The target is a domain from a secretion system C-terminal sorting domain-containing protein of Ignavibacteriota, and the binder is an antibody Fv.

Target sequence: MISVNSFALFQNYPNPFNPTTTIRFALPVESRVKINIYNSLGQLVETLADKDMKSGYHEISFNASRLASGVYFYKLNSGNFVETRKMLLMK

Starting antibody: VH: EVQLVESGGGVVQPGGSLRLSCVASGFTISNYIMNWVRQAPGKGLEWVAFVIVAINKKYYAESVRGRFTISRDDSKNTVFLQMDSLRPEDTAIYYCAKDGWDLYSGSVVEAFDHWGQGTLVTVSS VL: QSALTQPASVSGSPGQSITISCTGTSSDVGFYVSFSWYRQHPGEAPKAIIFDANKRPSGISNRFSGSKFGNTASLTISGLQAEDEADYYCAAEGALSIALFGGGTKVTVL

The predicted pose of the binder on its target:
Amino acid sequence: MISVNSFALFQNYPNPFNPTTTIRFALPVESRVKINIYNSLGQLVETLADKDMKSGYHEISFNASRLASGVYFYKLNSGNFVETRKMLLMK
Amino acid sequence: EVQLVESGGGVVQPGGSLRLSCVASGFTISNYIMNWVRQAPGKGLEWVAFVIVAINKKYYAESVRGRFTISRDDSKNTVFLQMDSLRPEDTAIYYCAKDGWDLYSGSVVEAFDHWGQGTLVTVSS
Amino acid sequence: QSALTQPASVSGSPGQSITISCTGTSSDVGFYVSFSWYRQHPGEAPKAIIFDANKRPSGISNRFSGSKFGNTASLTISGLQAEDEADYYCAAEGALSIALFGGGTKVTVL
């Protein structure tokens, strides 16, 4: 049994990726989770999650086959926890 | 042991050209985003351009778009800034700077963690 | 013009704490990826002292601390020393994944 004591957003793996990567995060309590993907212009390109999720570690797959190579952002919003990370799509 | 050494600065008349070089050591530029940042005399820092070396993707500040070209030579671990159609407002110290985001390991000093000493460009008639 | 607003100057006496603010506009970006701080002594290149809003690179004194709240980052220098007299720049990534610099803050030690 693995317990989680803080919110966290982890670096995606693989990175660089082509075209699929996994985004991992941790919730210390049951929380509303919103995960958005943005391009280098700050435009929203996908919402990966917008739902209630149980405490623990989580993984969500992101498929970028329709996107151009470049830097993308994934942002997690959960209550007061807001964190953004960069990922590199390298086709 | 990370080092960045800029060269190629000098005095040039408006409309002229210069080519700046930034030789990197202690790391491989292909793992990183490489930047040029400039500072006019007595002024603040202004980002100029970067290249995502691994995919050769280039971005420019609007003030230099169409006049400056960033490039690199991976075999020499070197980044360049070709500056054409120079204007007096381009007068500045030009720094080469490394983003600390290692694209492969995901290592996370997301800041310009190493800077060169800078090279002075003066554009005057 | 800069999207990040810093005070032009801040002063303090040796041993005191000072705080430098860095505020972005919510209308420009919608979010900032990370905040970083750079110290620049006269005649030298900038040096990163804070990244990811509150983390210190190796070799940076724990007298330097950072925080953020919303679109505002803060740098606090505790136990102010003469060597802390320098220009300080905040930076953040904006909508174009481009570093945005504040206008800089001159710190004077009285």
């Amino acid at each position: 049994m693995i317990s989680v004591n803080s919110f966290a957003l982890f670096q995606n793996y693989p990175n660089p990726f082509n075209p699929t990567t996994t985004i991992r995060f941790a919730l210390p309590v049951e929380s509303r989770v919103k995960i958005n993907i943005y391009n280098s212009l700050g435009q929203l390109v996908e919402t990966l999650a917008d739902k209630d999720m149980k405490s623990g570690y989580h993984e969500i797959s992101f498929n970028a086959s329709r996107l151009a190579s470049g830097v993308y952002f994934y942002k997690l919003n959960s209550g007061n926890f807001v964190e953004t990370r960069k990922m590199l799509l390298m086709k | 042991e990370v080092q960045l050494v800029e060269s190629g600065g000098g005095v040039v008349q408006p409309g002229g050209s210069l080519r700046l070089s930034c030789v990197a050591s202690g790391f491989t530029i292909s793992n990183y985003i490489m930047n040029w940042v400039r500072q006019a005399p007595g002024k603040g820092l202004e980002w100029v351009a970067f290249v995502i070396v691994a995919i050769n993707k280039k971005y420019y500040a609007e003030s230099v778009r169409g006049r400056f070209t960033i490039s690199r030579d991976d075999s020499k671990n070197t980044v360049f800034l070709q500056m054409d159609s120079l204007r007096p407002e381009d007068t500045a110290i030009y720094y080469c700077a490394k983003d600390g985001w290692d694209l492969y390991s995901g290592s996370v000093v997301e800041a310009f963690d190493h800077w060169g000493q800078g090279t002075l460009v003066t554009v005057s008639s | 013009q800069s999207a990040l607003t810093q005070p032009a100057s801040v002063s303090g006496s040796p041993g005191q704490s000072i705080t430098i603010s860095c505020t972005g506009t919510s209308s420009d970006v919608g979010f900032y990826v990370s905040f970083s701080w750079y110290r620049q002594h006269p005649g030298e290149a900038p040096k990163a002292i804070i990244f990811d809003a509150n983390k210190r690179p190796s070799g940076i004194s724990n007298r330097f601390s950072g925080s953020k709240f919303g679109n505002t980052a803060s740098l606090t220098i505790s136990g102010l020393q003469a060597e802390d007299e320098a220009d300080y720049y905040c930076a953040a990534e904006g909508a174009l994944s481009i570093a945005l610099f504040g206008g800089g803050t001159k710190v004077t030690v009285l």

The site spans target strands carrying Val71, Phe73 and Thr84 through Leu88, with loops around Asn15, Ser40, Ser69 and Met90. Numbering runs sequentially along each chain. All structures and binding effects here come from calculation, not experiment. Each variant is compared with its parent, the best design so far.

## Variant 1

Q: What does heavy-chain Ile55→Met/Val108→Thr do?

A: It is predicted to diminish binding. In the parent, Ile55 in CDR-H2 rests against target Ser69 and Met90, while Val108 in CDR-H3 only grazes target Gln11. The variant cannot be placed reliably, so its contacts offer no explanation. The starting design remains the parent.

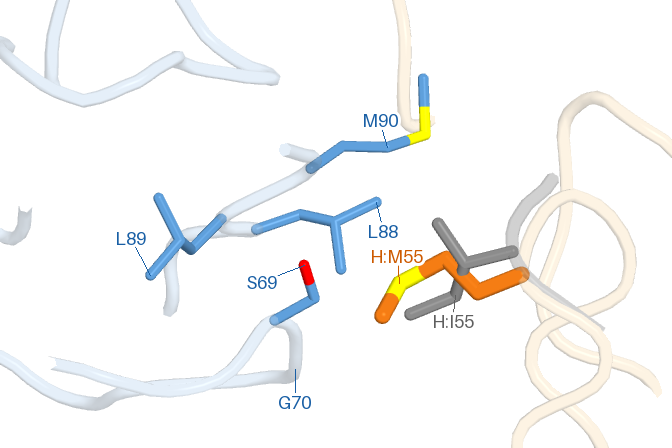
Heavy-chain Ile55→Met near target Ser69, Leu88 and Met90, with the old side chain gray, the new one orange and target residues blue. The close-ups each come from a single predicted structure, whose polar contacts are dashed; the text follows the consensus of the predictions, so the two can differ.

## Variant 2

Q: How does heavy-chain Leu103→Phe/Gly106→Gln fare with light-chain Phe31→Leu/Leu96→Arg?

A: It is far superior by the score. Heavy-chain Phe103 keeps leucine's contact with target Leu88, adds Pro16 and hydrogen-bonds through its backbone to Asn15. Gln106 brushes target Gln11 and Tyr13, where glycine made no steady contact.

The light chain gives up contacts: position 31 leaves target Tyr38, Phe73 and Thr84, and position 96 stays on target Leu41 but loses its backbone bond to Ser40. The gain may come from CDR-H3 engaging the target's Asn15 loop, though no mutation is isolated. All four carry forward.

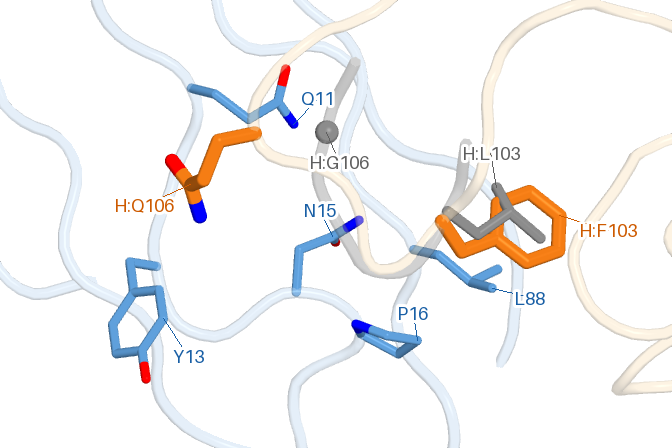
Heavy-chain Leu103→Phe/Gly106→Gln beside target Gln11, Tyr13, Asn15, Pro16 and Leu88.

## Variant 3

Q: What follows from heavy-chain Trp101→Tyr/Tyr104→Phe plus light-chain Glu93→Asp/Arg96→Phe?

A: Predicted binding diminishes sharply, and no dependable complex emerges. In the parent, heavy-chain Trp101 covers target Lys86, Met87 and Leu88, and Tyr104 meets target Pro16. Light-chain Glu93 forms a salt bridge with target Lys86, and Arg96 lies against target Leu41. A smaller ring and a shorter acid could both weaken the hold around Lys86. The parent stays.

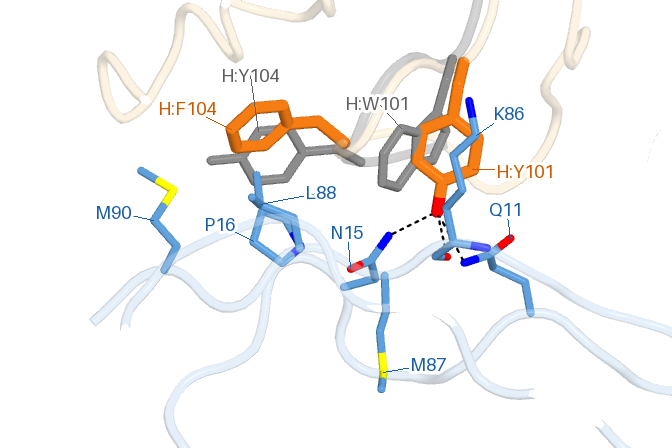
Heavy-chain Trp101→Tyr/Tyr104→Phe near target Pro16, Lys86, Met87 and Leu88.

## Variant 4

Q: What about light-chain Ala95→Met/Ile98→Leu, both in CDR-L3?

A: This pair is predicted to boost binding. Met95 trades alanine's backbone bond with target Gly42 for packing against Tyr38 and Phe73. Leu98 reaches target Ser40 and Phe73, where isoleucine had no stable contact. Burying more of this aromatic patch plausibly helps.

Elsewhere, heavy-chain Tyr59 gains packing and a hydrogen bond at target Val71, Lys57 moves from target Ser69 to Gly70, and Trp101 leaves target Lys86 and Met87. Both mutations enter the parent.

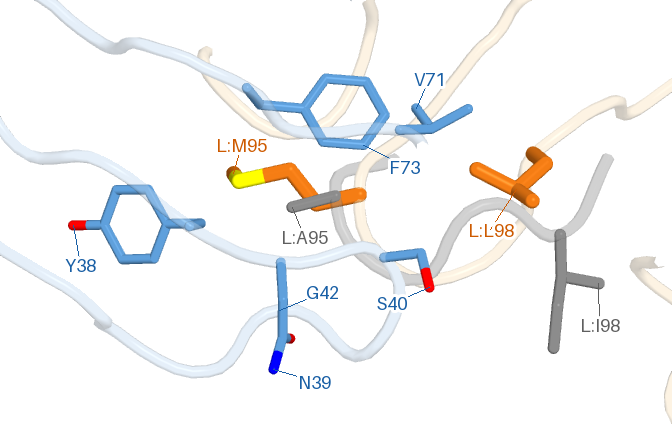
Light-chain Ala95→Met/Ile98→Leu beside target Tyr38, Ser40, Gly42 and Phe73.

## Variant 5

Q: How does heavy-chain Tyr59→Phe/Phe103→Lys with light-chain Gly30→Ser/Glu93→Asp compare?

A: It is inferior by the score. Lacking the hydroxyl, heavy-chain Phe59 still touches target Val71 but loses the bond to its backbone and the contact with Ser40. Lys103 abandons target Pro16, Leu88 and Met90, a nonpolar patch probably ill suited to a charge.

Light-chain Ser30 swaps glycine's backbone bond with target Thr84 for contact with Lys75. Asp93 keeps the salt bridge to target Lys86 without glutamate's packing. Nothing is kept.

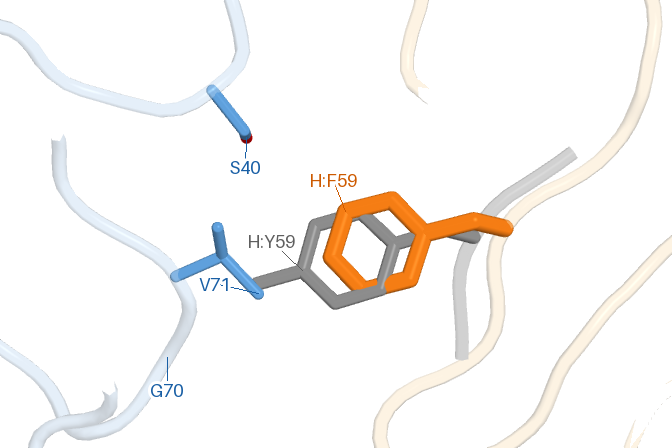
Heavy-chain Tyr59→Phe near target Ser40, Gly70 and Val71.

## Variant 6

Q: What is the effect of heavy-chain Lys57→Thr and light-chain Asp28→Trp/Gly30→Gln?

A: The model predicts diminished binding. Heavy-chain Lys57 packs against target Gly70, whereas the shorter threonine only skims Ser69 and Gly70. In CDR-L1, Asp28's salt bridge to target Lys75 and Gly30's backbone bond to target Thr84 disappear, and neither replacement finds a steady partner. A new contact between light-chain Met95 and target Gly42 apparently cannot compensate. The parent is unchanged.

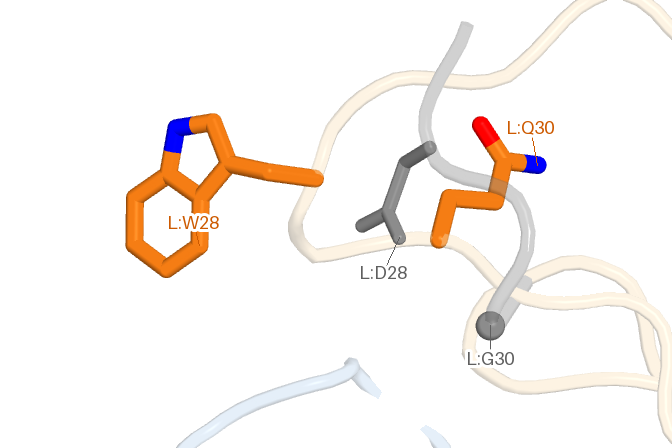
Light-chain Asp28→Trp/Gly30→Gln, with the old binder overlaid on the new pose and no target residue near enough to draw.

## Variant 7

Q: Where does heavy-chain Phe50→Ile/Ile55→Asp/Trp101→Ile with light-chain Val33→His lead?

A: The result is far inferior by the score, with no trustworthy pose. The parent's heavy-chain Phe50 grazes target Val71, Ile55 meets target Met90, and Trp101 spans target Asn15, Pro16 and Leu88. Light-chain Val33 sits against target Phe73, Thr84 and Arg85. Removing two rings and placing a charge beside methionine may cost too much nonpolar contact. All four are dropped.

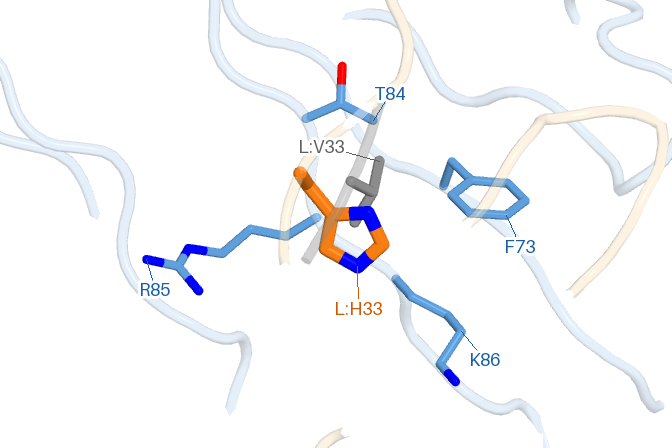
Light-chain Val33→His near target Phe73, Thr84 and Arg85, with the variant overlaid on the parent's pose.

## Variant 8

Q: What happens with heavy-chain Ile52→Arg/Ala54→Ile/Ile55→Asn, all in CDR-H2?

A: They are predicted to diminish binding greatly. Originally, Ile52 lies against target Leu88, Ile55 against target Met90, and Ala54 just reaches that methionine. The variant's placement is too uncertain to read. Charged or polar groups probably suit these greasy target side chains poorly, and the parent is retained.

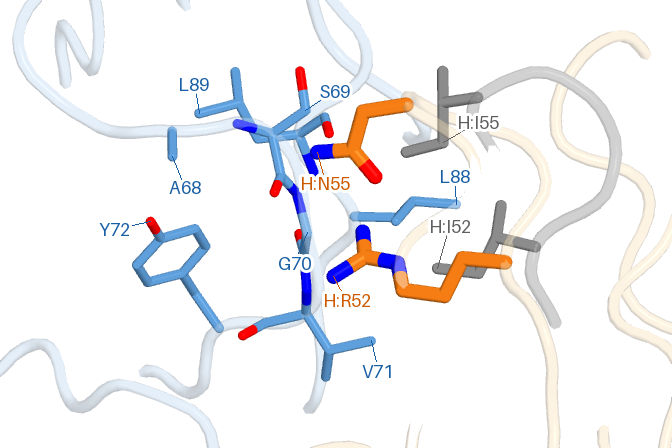
Heavy-chain Ile52→Arg/Ile55→Asn near target Ser69, Val71 and Leu88, with the variant overlaid on the parent's pose.

## Variant 9

Q: How does light-chain Asp28→Trp/Met95→Leu turn out?

A: It is about level by the score. Trp28 again forfeits the salt bridge to target Lys75 and finds no lasting contact. Leu95 keeps methionine's contact with target Tyr38 and exchanges Phe73 for Thr84. Unless the effects cancel, the bridge is dispensable and position 95 accepts either hydrophobic side chain. The parent stays.

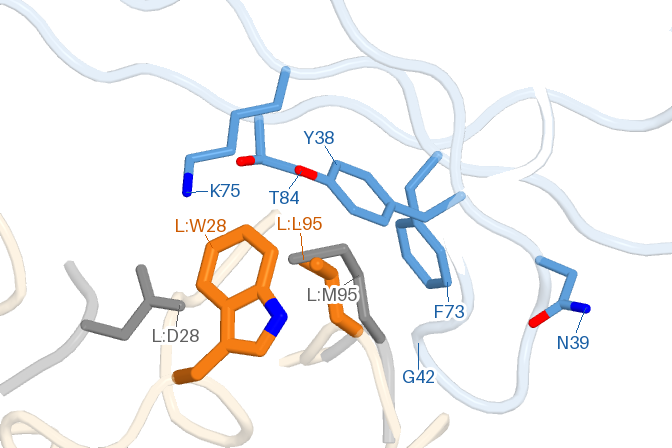
Light-chain Asp28→Trp/Met95→Leu with target Tyr38, Phe73, Lys75 and Thr84.

## Variant 10

Q: What comes of heavy-chain Lys57→Glu with light-chain Arg96→Ile/Leu98→Thr?

A: Binding is predicted to diminish. Heavy-chain Glu57 leaves target Gly70 and merely brushes Ser69. Light-chain Ile96 skims target Ser40, Leu41 and Gly42 as arginine did, but the smaller, more polar Thr98 loses leucine's packing on target Ser40 and Phe73.

Heavy-chain Tyr59 also releases target Val71, so this side of the interface seems to loosen, even though Trp101 regains target Lys86 and Met87. The variant is set aside.

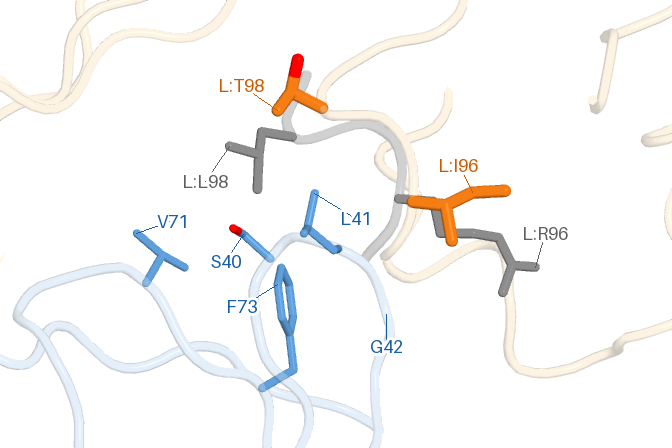
Light-chain Arg96→Ile/Leu98→Thr beside target Ser40, Leu41, Gly42 and Phe73.

## Variant 11

Q: What does heavy-chain Ile55→Thr do alongside light-chain Arg96→Leu?

A: By the score, the pair is far inferior. Heavy-chain Thr55 still meets target Met90, though with less nonpolar surface than isoleucine, and Lys57 slips off target Gly70. Light-chain Leu96 grazes target Leu41 and Gly42 much as arginine did, without reaching Ser40. These modest contact changes do not explain so large a drop. Neither mutation is kept.

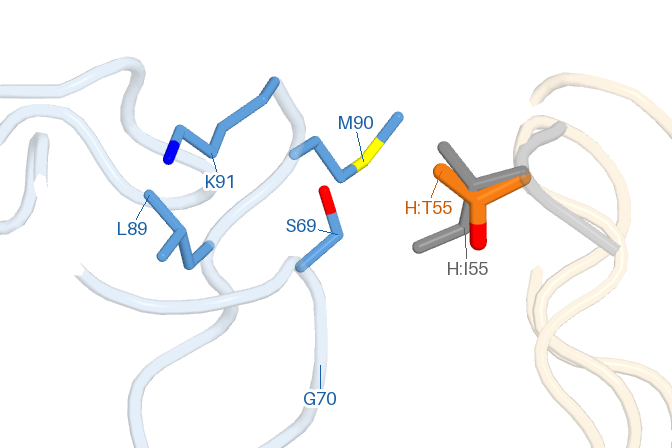
Heavy-chain Ile55→Thr near target Ser69, Gly70 and Met90.

## Variant 12

Q: How does the antibody respond to light-chain Asp52→Trp/Glu93→Asp?

A: Its predicted binding is strongly diminished. Trp52 in CDR-L2 packs against target Arg85, which aspartate hardly reached, but removes a negative charge near that arginine. Asp93, one methylene shorter than glutamate, retains the salt bridge to target Lys86 and loses the packing.

Heavy-chain Lys57 and Tyr59 also let go of target Gly70 and Val71 while CDR-H3 gains contacts, suggesting a less favorable seating. The parent stands.

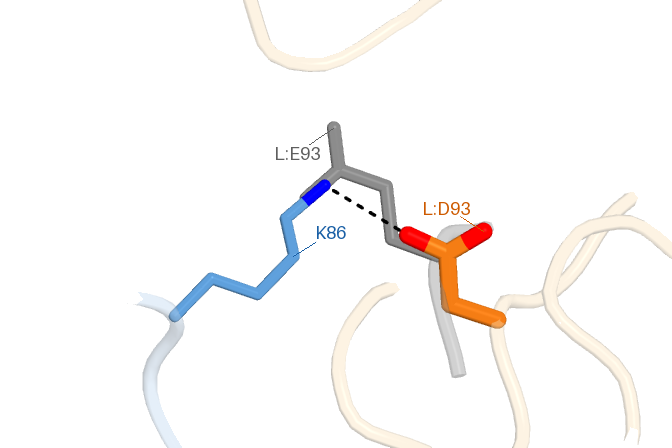
Light-chain Glu93→Asp beside target Lys86.

## Variant 13

Q: What is the result of light-chain Gly30→Glu/Val33→Asn in CDR-L1?

A: The variant is much inferior by the score. Glu30 only grazes target Thr84, losing glycine's backbone bond. Asn33 stays against target Thr84 and hydrogen-bonds to its backbone, but gives up valine's contacts with Phe73 and Arg85. Glycine may permit a loop shape that other residues disfavor, though this pair cannot separate the two effects. The parent stays.

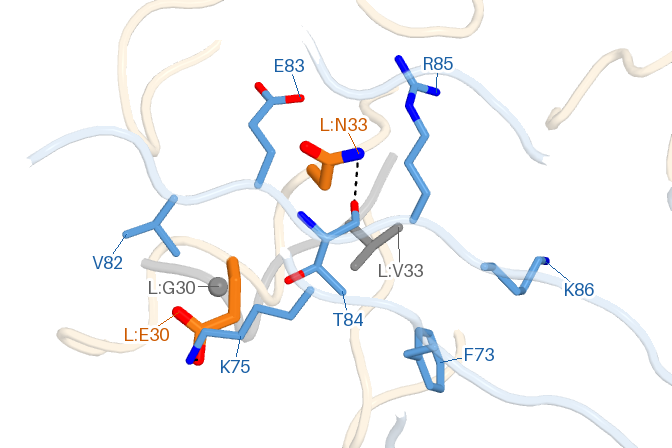
Light-chain Gly30→Glu/Val33→Asn near target Phe73, Thr84 and Arg85.

## Variant 14

Q: What about heavy-chain Ile55→Asp/Phe103→Met together with light-chain Glu93→Tyr?

A: This set is predicted to diminish binding severely, and yields no credible pose. The parent's heavy-chain Ile55 and Phe103 both contact target Met90, with Phe103 also covering Pro16 and Leu88. Methionine remains hydrophobic, so likelier costs are the charge at heavy-chain 55 and the loss of light-chain Glu93's pairing with target Lys86. None carries forward.

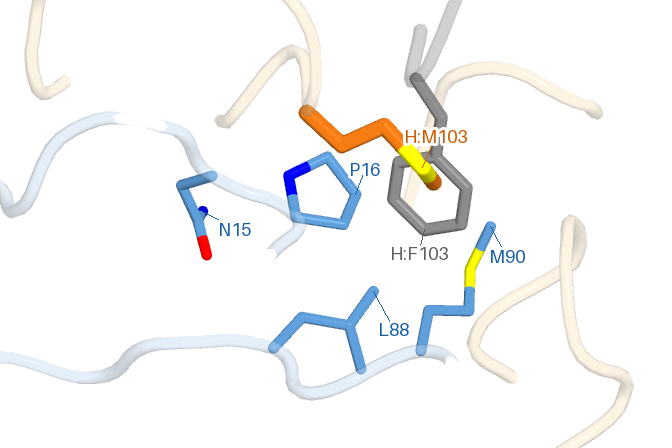
Heavy-chain Phe103→Met near target Asn15, Pro16, Leu88 and Met90.

## Variant 15

Q: How does heavy-chain Ala54→Leu/Ile55→Met/Tyr59→Thr with light-chain Asp28→Gly perform?

A: It comes out inferior by the score. Heavy-chain Leu54 packs against target Met90, which alanine only grazed, and Met55 extends from Met90 to Ser69, Gly70 and Leu88. However, the pose shifts. Thr59 loses tyrosine's hold on target Ser40 and Val71, Ile52 leaves target Leu88, and light-chain Gly28 cannot bridge to target Lys75. The added bulk may displace existing contacts. The parent is retained.

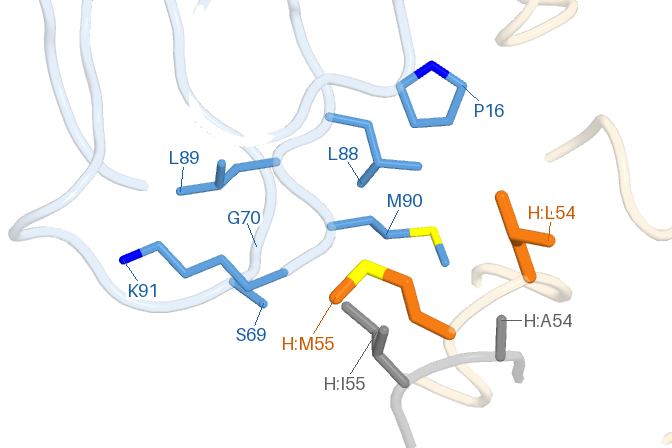
Heavy-chain Ala54→Leu/Ile55→Met beside target Ser69, Gly70, Leu88 and Met90.

## Variant 16

Q: What follows from heavy-chain Phe103→Leu/Val108→Gln with light-chain Val33→Asn?

A: The combination is predicted to boost binding. Heavy-chain Leu103 covers target Pro16, Leu88 and Met90 as phenylalanine did, so a ring seems unnecessary. Gln108 packs against and hydrogen-bonds to target Asn15, where valine had no steady contact, and Gln106 bonds to that asparagine's backbone.

Light-chain Asn33 leaves target Phe73, keeps Arg85 and bonds to Thr84's backbone. Light-chain Leu31 settles onto target Phe73 and Thr84, while Gly30 loses its bond to that threonine. Asn33 also appeared in variant 13, so its accompanying mutations evidently matter. All three enter the parent.

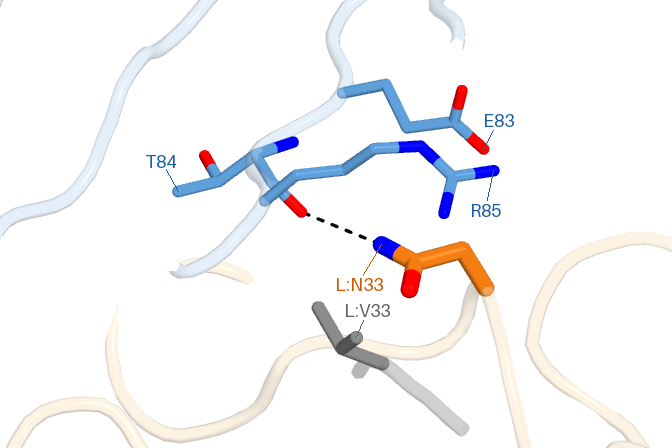
Light-chain Val33→Asn beside target Glu83, Thr84 and Arg85, with the old binder overlaid on the new pose.

## Variant 17

Q: What does heavy-chain Lys57→Ser/Tyr59→Trp/Gln108→Lys do?

A: It is predicted to diminish binding substantially. Ser57 loses lysine's packing on target Gly70 and only brushes Ser69. Trp59 contacts and hydrogen-bonds to target Ser40 but gives up tyrosine's grip on Val71. Lys108 merely grazes target Asn15, losing glutamine's hydrogen bond. Weakening both the CDR-H2 and CDR-H3 contacts probably explains the drop. The parent stays.

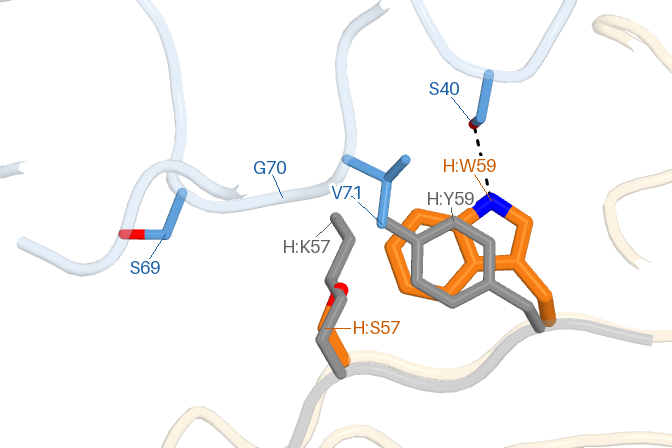
Heavy-chain Lys57→Ser/Tyr59→Trp near target Ser40, Ser69, Gly70 and Val71.

## The resulting design

Variant 16 is the best overall, far superior to the start by the score, with a confidently modelled interface. It carries heavy-chain Gly106→Gln/Val108→Gln and light-chain Phe31→Leu/Val33→Asn/Ala95→Met/Leu96→Arg/Ile98→Leu. Heavy-chain 103 has returned to leucine.

Final antibody: VH: EVQLVESGGGVVQPGGSLRLSCVASGFTISNYIMNWVRQAPGKGLEWVAFVIVAINKKYYAESVRGRFTISRDDSKNTVFLQMDSLRPEDTAIYYCAKDGWDLYSQSQVEAFDHWGQGTLVTVSS VL: QSALTQPASVSGSPGQSITISCTGTSSDVGLYNSFSWYRQHPGEAPKAIIFDANKRPSGISNRFSGSKFGNTASLTISGLQAEDEADYYCAAEGMRSLALFGGGTKVTVL

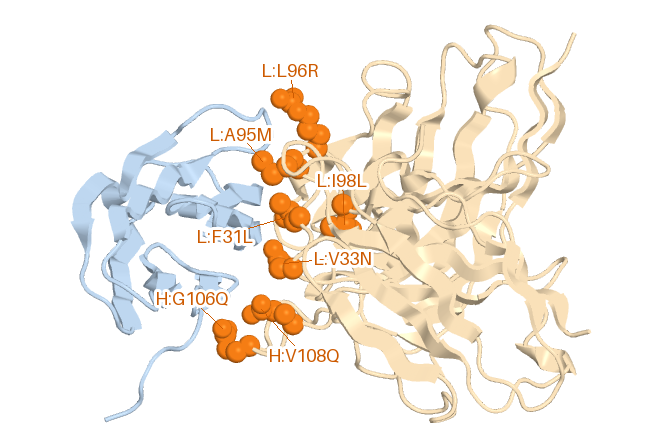
The whole final complex, with the target pale blue, the antibody pale orange and side chains that differ from the start as orange spheres.

## What does this target want?

Every variant combines mutations, so preferences at single positions are inferences. The predictions favor nonpolar cover over target Pro16, Leu88 and Met90, supplied by heavy-chain Ile52, Ile55, Trp101 and leucine or phenylalanine at 103. Beside target Phe73 they favor hydrophobic light-chain residues, with Leu31 and Met95 making the final contacts.

Around these patches, the predictions favor well-placed polar groups. Heavy-chain Gln106 and Gln108 hydrogen-bond to target Asn15, and Tyr59 to the backbone of target Val71, with Lys57 lying along target Gly70. Light-chain Asn33 and Arg96 bond to the backbones of target Thr84 and Leu41 respectively, and Glu93 pairs with target Lys86.

The predictions disfavor polar or charged replacements over the nonpolar patches, smaller side chains at heavy-chain 101, and shortening or removing the acid at light-chain 93. Every variant replacing heavy-chain Ile55, Lys57 or Tyr59, or light-chain Gly30, is inferior by the score. Extra bulk is also best avoided where it unseats contacts already in place.